# Designing a nanobody against lactoylglutathione lyase

Target, lactoylglutathione lyase: MKPFLEHLNITSTDVDETIRFLLTAMPEFKIRGEGGGEKAQRWVHVGTDESYLCIEDRGATKKGPHKPYVHPGMNHMGFVVSDAKALAKRMKNAGYKQGATYIDHPHRHRYYFLDHDENEYEFIQYFSEKPKERNEY

Starting nanobody, numbered sequentially along its chain: EVQLVESGGGLVQPGGSLRLSCTASGMKSGLNFRGWYRQAPGNQRELAATINNYGRPTYADSVKGRFTISRDKNTVYLQMNSLKPEDTAVYYCHLLLVRLNEPSEDYWGQGTQVTVSS

Co-folded model of the target and the binder:
């Protein structure tokens, strides 16, 4: 078995709102597990059978000081999707803040959105199955 | 089968108030987000407000401070105050239902017209 990125673990100020973000963007995702109490340390796994985001309530009510692309740490999370344009329309209609959009590449389109905690997500649609074309810069 | 029935639309003068109601029948247990999208002529349908089954609301920036979403049992209410002509739209009740190990489900009402005009 080759190593692969199985999950990320993030803290959210509102776990349910993060779930709404993820499932609005990627209706193919499911809650695959959940646990913890109603007050704090609730956790939810949202994804597929193979990979997921773990979303935790740690009692935070505000986003922390980390700024993507400024401070060391995570800048964005990337997801491959089957129809990035339709995804972007759903996300805009649901009121989510849109980031950058890159649709000039011959073999991929990329759309960025922010959740309520200002975490940035990249949604990528590829138009080739060939690694040379998918990875072309 | 989940069904959503909206009511409370109508014609009102600028600065007036309306209260929309949406009653759900056939609800399944699980995490749910119920609320309102609106669509003005020539525009895309956009979120106005949503509330989850624990009472936590989310509002579009354009309605914050003027609209209040609330819920009681199977009914969700949108209190719309200080209405502006820009609020004129068809308002659709919406449900996003999320259950463990199931695909999420979206349900929509048929819409109710809100017109803000002198």
């Amino acid at each position: 078995m080759k190593p692969f990125l199985e999950h990320l673990n993030i803290t959210s100020t509102d776990v349910d709102e993060t779930i709404r973000f993820l499932l609005t963007a990627m209706p193919e995702f499911k809650i695959r597990g959940e646990g913890g109490g109603e007050k704090a340390q609730r956790w939810v796994h949202v994804g597929t059978d193979e990979s997921y985001l773990c979303i935790e309530d740690r009692g935070a009510t505000k986003k922390g000081p980390h700024k993507p692309y400024v401070h060391p740490g995570m800048n964005h999370m990337g997801f491959v999707v089957s129809d990035a344009k339709a995804l972007a329309k759903r996300m805009k209609n649901a009121g989510y803040k849109q980031g950058a959009t890159y649709i000039d590449h011959p073999h991929r389109h990329r759309y960025y959105f922010l959740d309520h905690d200002e975490n940035e997500y990249e949604f990528i649609q590829y138009f080739s199955e060939k690694p040379k074309e998918r990875n072309e810069y | 089968e989940v069904q959503l029935v909206e009511s409370g639309g109508g014609l009102v003068q600028p600065g007036g108030s309306l209260r929309l109601s949406c009653t759900a029948s056939g609800m399944k247990s699980g995490l749910n987000f119920r609320g309102w999208y609106r669509q003005a002529p020539g525009n895309q349908r956009e979120l106005a407000a949503t509330i989850n089954n624990y009472g936590r609301p989310t509002y579009a920036d354009s309605v914050k401070g003027r609209f209040t979403i609330s819920r009681d049992k199977n009914t969700v209410y949108l209190q719309m105050n200080s209405l502006k002509p820009e609020d004129t739209a068809v308002y659709y009740c919406h449900l996003l239902l999320v259950r463990l190990n199931e695909p999420s489900e979206d349900y929509w009402g048929q819409g109710t017209q809100v017109t803000v005009s002198s």

All structures and effects here are computed, not measured, and come from comparing predicted interfaces.

Round 1. Does Y54R+L100Q give stronger binding than the starting design? Prediction: no, binding is about the same. In the binder's CDR2, Tyr54 only grazes target Asp16. Arginine forms a salt bridge there but also sits near the target's positive Arg42, so attraction and repulsion may cancel. In CDR3, Gln100 keeps leucine's packing on target Ile31 and Arg32 but loses Gly33. The starting sequence remains the working design.

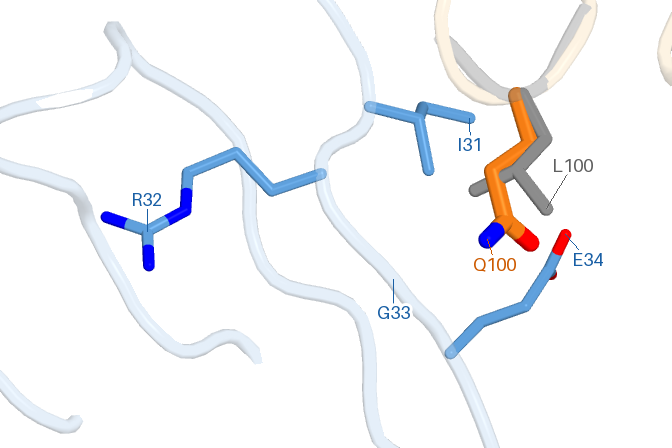
L100Q beside target Ile31, Arg32, Gly33 and Glu34, with the old side chain gray, the new one orange and target residues blue. Dashes in these pictures mark polar contacts in a single prediction; the text follows the consensus of the predictions, so the two can differ.

Round 2. How does P103N+S104P change affinity for the target? Prediction: it probably raises it. Binder Ser104, in CDR3, hardly reaches target Leu23 and Pro27, whereas proline packs against both. Its nonpolar ring plausibly suits that patch and may stiffen the loop. Binder Asn103 lightly brushes the target loop from Pro27 to Lys30, where the old proline skimmed only Lys30. Neither mutation can be credited alone, and both enter the working design.

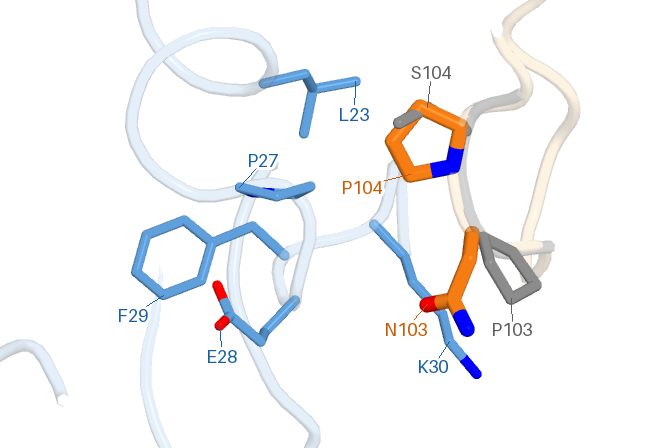
S104P and P103N with target Leu23 and Pro27 through Lys30.

Round 3. Is the interaction likely to be reinforced by L31E+T58S? Prediction: no, it is likely to be badly undermined. The model cannot place this variant with confidence, so only the old contacts offer clues. Binder Leu31, in CDR1, rests on target Asp16 and Ile19, and glutamate would bring a negative charge to an acidic residue and a hydrophobic one. Binder Thr58 has only marginal contact with target Glu17 and Arg20. Both mutations are dropped.

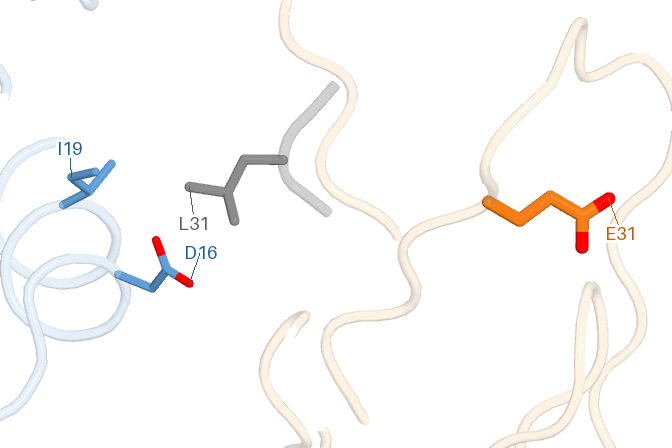
L31E, overlaid on the earlier design's pose, near target Asp16 and Ile19.

Round 4. Would L100H+N101R compromise the binder's hold on the target? Prediction: yes, probably severely. No reliable pose emerges. In the working design, Leu100 lies along the target strand at Ile31, Arg32 and Gly33, while Asn101 makes a backbone-to-backbone hydrogen bond with that same Ile31. A rigid histidine ring might fit the strand poorly, and arginine adds positive charge near target Lys30 and Arg32. The working design stands.

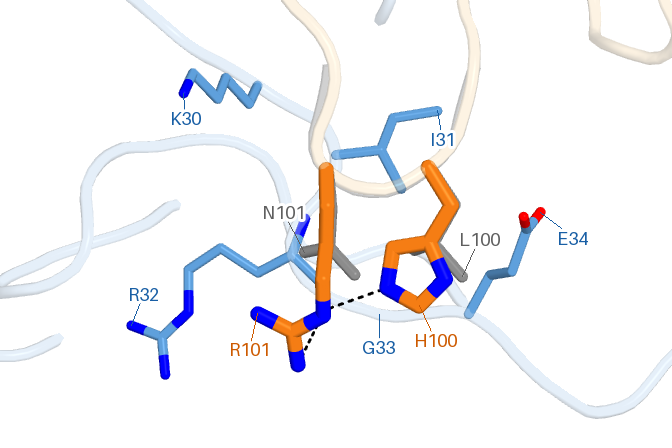
L100H and N101R along target Lys30 through Glu34.

Round 5. Could L96S+L100Y weaken the interaction? Prediction: yes, it likely weakens it greatly. Again the binder has no dependable placement. Its Leu96, in CDR3, sits at the edge of contact with target Arg20 and Thr24, and serine removes nonpolar bulk there. Tyrosine puts a large ring where binder Leu100 meets the target strand. Since glutamine was tolerated at 100, shape may matter more there than hydrophobicity. Neither change is kept.

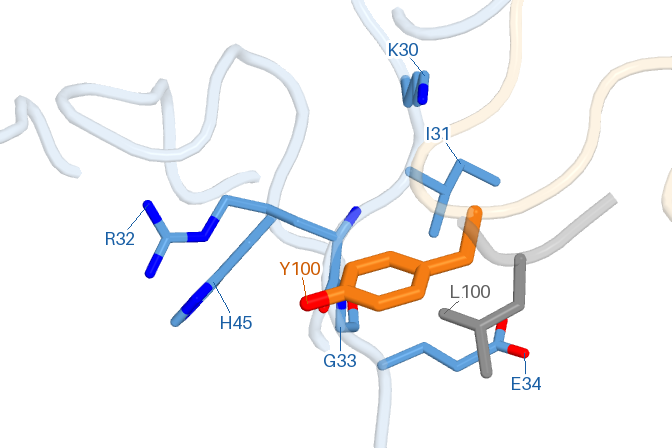
L100Y, overlaid on the earlier design's pose, with target Lys30 through Glu34 and His45.

Round 6. Does Y54W+N101S bring about stronger binding than the working design? Prediction: no, binding weakens. Binder Tyr54 packs on target Asp16 in the current model, and the bulkier tryptophan only just reaches it. Ser101 preserves the backbone hydrogen bond to target Ile31, but neighbouring binder Leu100 loses its packing on target Arg32. Poorer fit at either site could be responsible, and the pair is discarded.

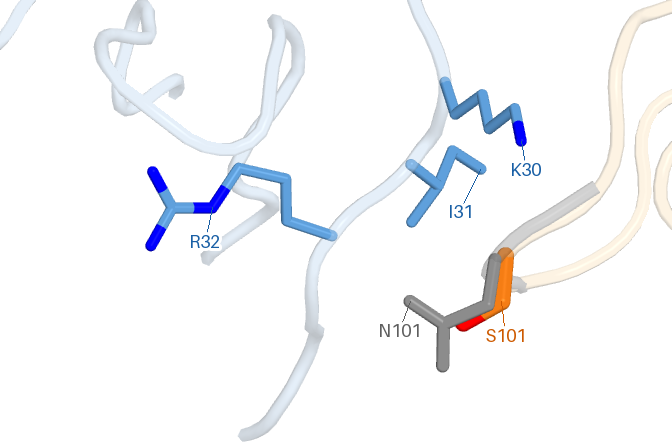
N101S beside target Lys30, Ile31 and Arg32.

Round 7. What does F33D+L96I do to affinity? Prediction: it probably lowers it sharply. The complex can no longer be modelled with confidence. Binder Phe33, in CDR1, covers target Asp16 and Arg20 on a helix. Aspartate could in principle pair with the arginine, but it gives up the ring's broad surface and brings like charge toward Asp16. That seems a larger disturbance than reshaping binder Leu96, though the mutations are not tested separately. Both are left behind.

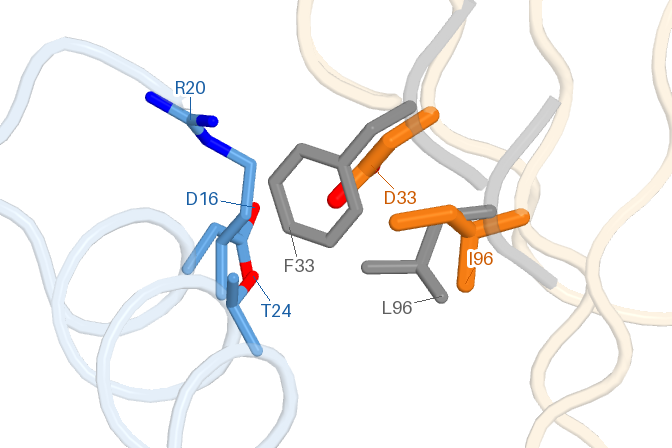
F33D and L96I, overlaid on the earlier design's pose, with target Asp16, Arg20 and Thr24.

Round 8. Is R56K+T58I likely to reinforce the interaction? Prediction: no, it is likely left much as it is. In the binder's CDR2, lysine reproduces both the packing and the salt bridge that Arg56 makes with target Asp14, suggesting that either long, positive side chain serves. Binder Ile58 gains packing on target Glu17, and binder Asn103 gains a hydrogen bond to the backbone of target Pro27. These additions bring no clear benefit, so the working design is unchanged.

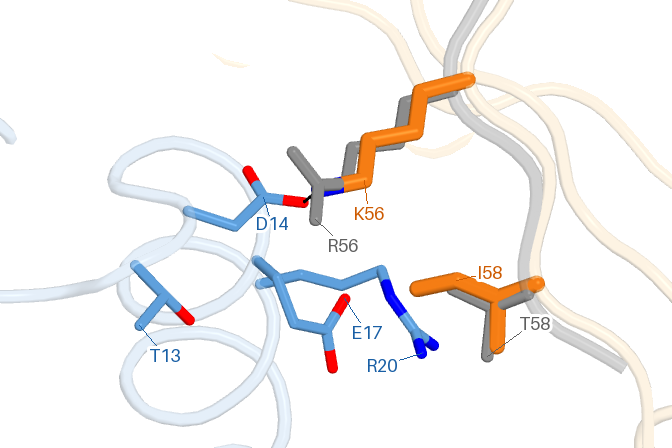
R56K and T58I with target Thr13, Asp14, Glu17 and Arg20.

Round 9. Would L31K+E102R loosen the binder's hold? Prediction: yes, it probably would. Binder Lys31 still meets target Ile19, reaches target Ile31 and forms a salt bridge with Glu34. However, it leaves Asp16 and approaches the target's Arg42, whose like charge may offset the gain. Binder position 102 only skims target Lys30 with either side chain, though reversing its charge could be unfavourable. Binder Asn103 adds contacts with target Pro27 and Lys30, yet the variant is set aside.

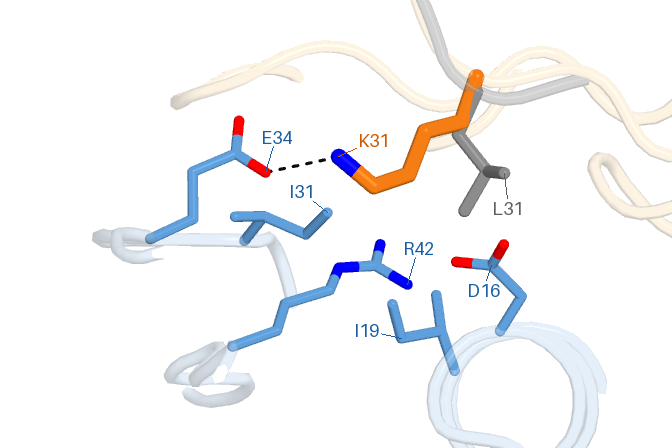
L31K among target Asp16, Ile19, Ile31, Glu34 and Arg42.

Round 10. Could L96F+V98I weaken the interaction with the target? Prediction: unlikely; it should strengthen it. Binder Phe96 packs on target Arg20 and Leu23, where leucine made only glancing contact with the helix. Binder Ile98 keeps valine's contacts with target Leu23 and Ile31 and extends to Ile19. Together, the larger side chains appear to fill this mostly hydrophobic surface better. Binder Asn103 also hydrogen-bonds to the backbone of target Pro27 and Glu28 and lies against Lys30, although binder Leu100 loses target Arg32. Both mutations join the working design.

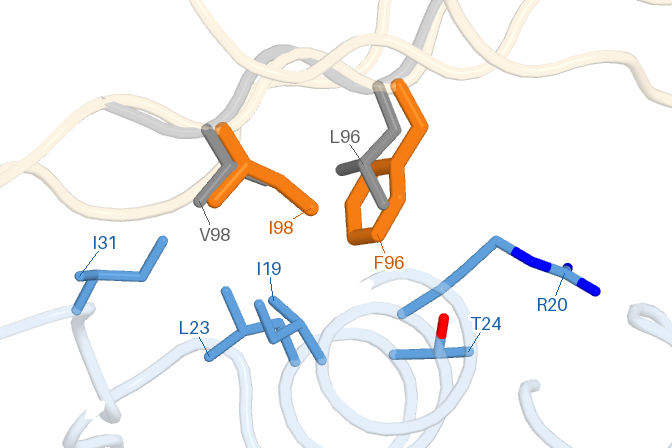
V98I and L96F with target Ile19, Arg20, Leu23, Thr24 and Ile31.

Round 11. Does R56H+N101T make binding stronger? Prediction: no, binding becomes much weaker. Histidine is shorter than arginine and usually neutral, and at binder position 56 it loses the salt bridge and nearly all contact with target Asp14. Binder Thr101 retains the backbone bond to target Ile31, while binder Asn103 loses its bond to the Glu28 backbone. The missing charge pair is a plausible cause, though threonine may contribute. Neither is adopted.

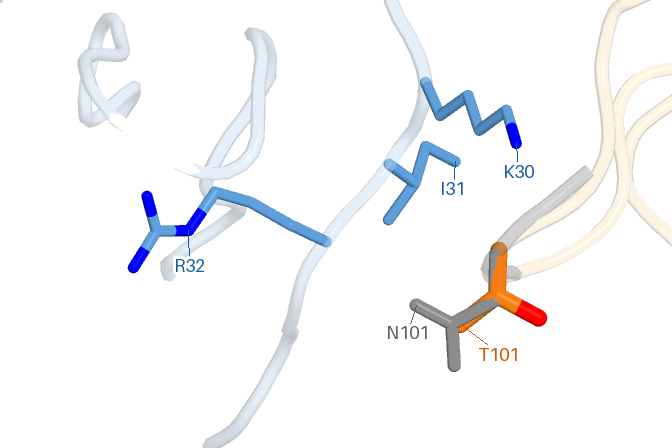
N101T next to target Lys30, Ile31 and Arg32.

Round 12. How does L31M+R56G affect affinity? Prediction: it probably lowers it a great deal. The model settles on no trustworthy pose. Glycine at binder position 56 has no side chain to pack or pair with target Asp14, and it may make CDR2 more flexible. Methionine keeps binder position 31 nonpolar beside target Asp16 and Ile19, so it looks the milder change, but its own effect is unknown. The working design is retained.

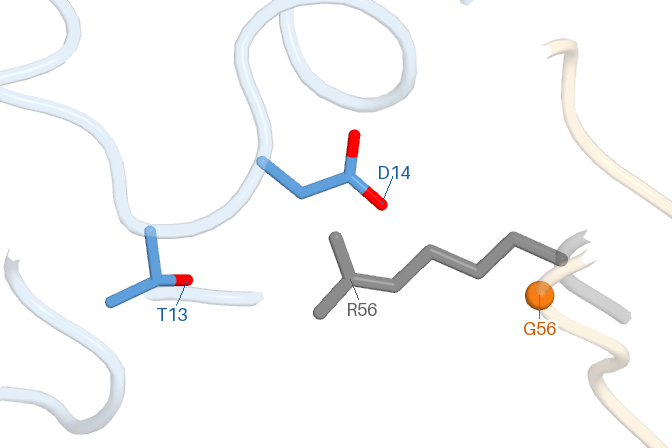
R56G, overlaid on the earlier design's pose, near target Thr13 and Asp14.

Round 13. Is the interaction likely to be strengthened by F96Q+N101D? Prediction: no, it is likely to suffer heavily. Binder Gln96 makes a hydrogen bond to target Thr24 but gives up phenylalanine's packing on Arg20 and Leu23, apparently a poor exchange. Binder Asp101 keeps the backbone bond to target Ile31 while adding a charge whose effect is unclear. Binder Leu100 regains target Arg32, evidently without making up the loss. The pair is not carried forward.

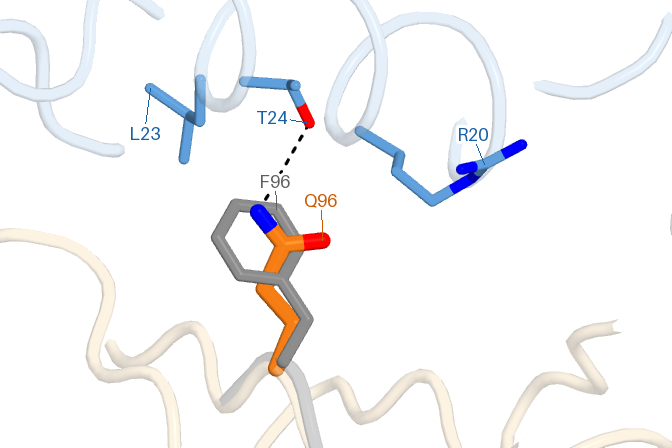
F96Q with target Arg20, Leu23 and Thr24.

Round 14. Would L31F+E102N compromise the hold on the target? Prediction: yes, it likely would. Binder Phe31 packs on target Asp16 and Ile19 just as leucine does, and Asn102 is as peripheral to target Lys30 as glutamate is. Binder Leu100 even recovers its contact with target Arg32. The contacts do not explain the decline, and the working design keeps Leu31 and Glu102.

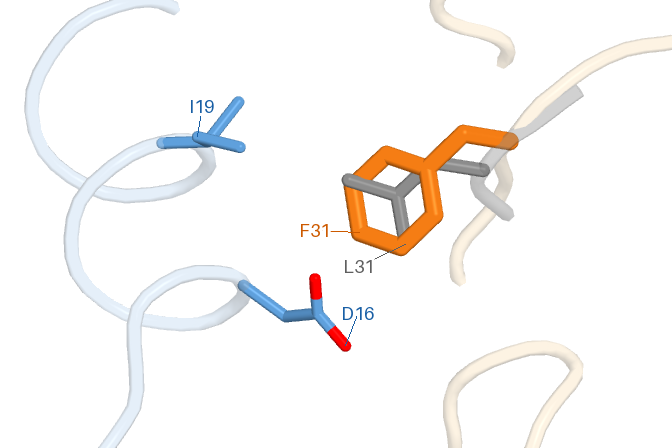
L31F against target Asp16 and Ile19.

Round 15. Could N52H+I98Y weaken the interaction? Prediction: yes, it likely weakens it substantially. The binder shifts on the target. Its Tyr98 hydrogen-bonds to target Asp16 and still meets Ile19 and Ile31, but loses Leu23. In CDR2, Asn52 only brushes target Asp16, whereas histidine lies against Arg42. Binder Leu31 comes away from target Asp16 and Ile19, and binder Asn103 from the Glu28 backbone. Tyrosine may be too large for the site isoleucine fills. Both mutations are dropped.

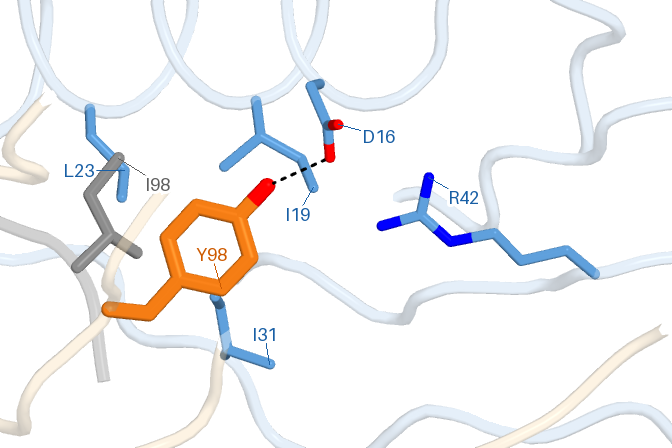
I98Y with target Asp16, Ile19, Leu23, Ile31 and Arg42.

Round 16. Does R56F+F96L bind more strongly than the working design? Prediction: no, it binds far more weakly. Binder Phe56 cannot form the salt bridge with target Asp14 and rests on Thr61 instead. Binder Leu96 contacts target Asp16 and Arg20 but misses Leu23, and binder Asn103 loses its contacts with target Glu28 and Lys30. The variant gives up both a charge pair and hydrophobic packing, and each probably has a cost. Arg56 and Phe96 stay.

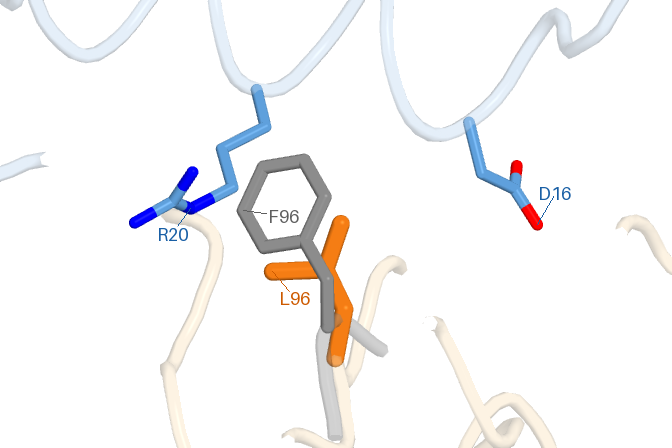
F96L near target Asp16 and Arg20, with the old binder overlaid on the new pose.

Round 17. How does F96N+P104V change affinity? Prediction: it probably reduces it steeply. No convincing arrangement of the complex is found. In the working design, Phe96 covers target Arg20 and Leu23, and Pro104 covers Leu23 and Pro27. Small, polar asparagine is unlikely to replace the aromatic surface, and valine lacks proline's backbone constraint, so both changes may disturb the packing around target Leu23. Neither is kept.

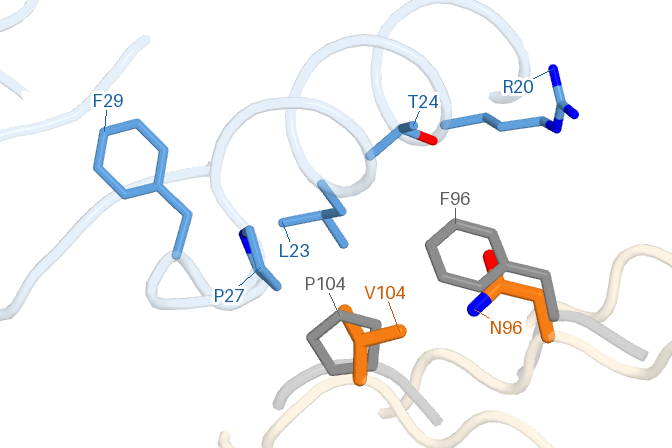
P104V and F96N with target Arg20, Leu23, Thr24, Pro27 and Phe29.

Round 18. Is L31E+I98V likely to reinforce the interaction? Prediction: no, it likely undermines it. Binder Glu31 forms a salt bridge with target Arg42 but sits against the like-charged Asp16. As with lysine earlier, a charge here finds both a partner and a repelling neighbour. Binder Glu31 and Val98 each lose contact with target Ile19, which may outweigh the packing that binder Tyr54 gains on Asp16. The working design stays as it is.

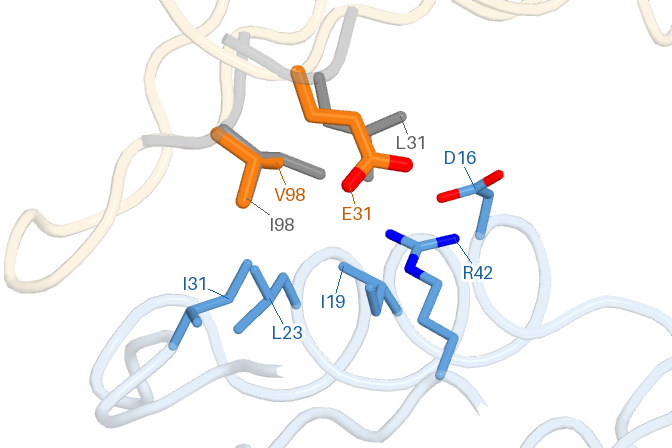
I98V and L31E with target Asp16, Ile19, Leu23, Ile31 and Arg42.

The best design overall is the one from round 10, carrying L96F+V98I+P103N+S104P, all in CDR3. Its interface is modelled with confidence, and it is predicted to bind far better than the starting nanobody.

Final nanobody: EVQLVESGGGLVQPGGSLRLSCTASGMKSGLNFRGWYRQAPGNQRELAATINNYGRPTYADSVKGRFTISRDKNTVYLQMNSLKPEDTAVYYCHLFLIRLNENPEDYWGQGTQVTVSS

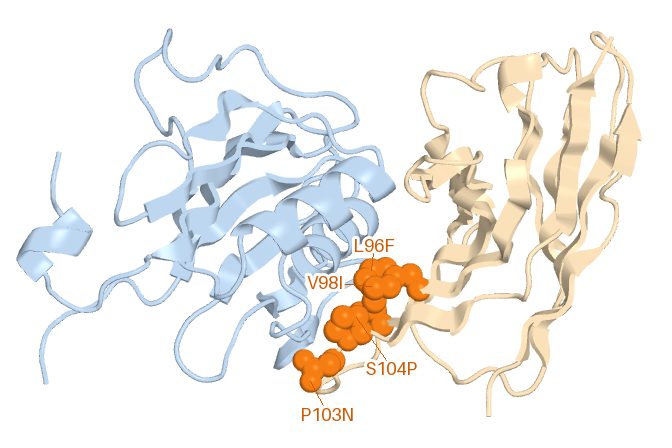
The final complex, with the target pale blue, the binder pale orange and the side chains that differ from the start as orange spheres.

What does this target want from a binder? The predictions favor close nonpolar packing over its Ile19, Leu23, Pro27 and Ile31 and along Arg20. On the binder, that means an aromatic ring at 96, a medium-sized branched side chain such as isoleucine at 98, and proline at 104. Binder Asn103 complements these by hydrogen-bonding to the backbone of the target loop. Because the mutations were made in pairs, these single-position preferences remain inferences.

Around this core, the predictions favor arginine or lysine at binder position 56 to pair with target Asp14, and Leu31 and Phe33 against the helix bearing target Asp16. Along the target strand, leucine or glutamine suits binder position 100. Asparagine is the safest choice at 101, although the other side chains that could be modelled there also keep its backbone bond. The binder's framework residues Tyr37, Gln44, Arg45 and Leu47 meet target Lys89, Asn93 and Ala94, but their importance is untested.

The predictions argue against a charge at binder position 31, a neutral residue at 56, a polar one at 96, and bulky rings at 98 or 100. In these models, a new salt bridge or hydrogen bond is no guarantee of improvement, especially when it costs packing or sits beside a like charge.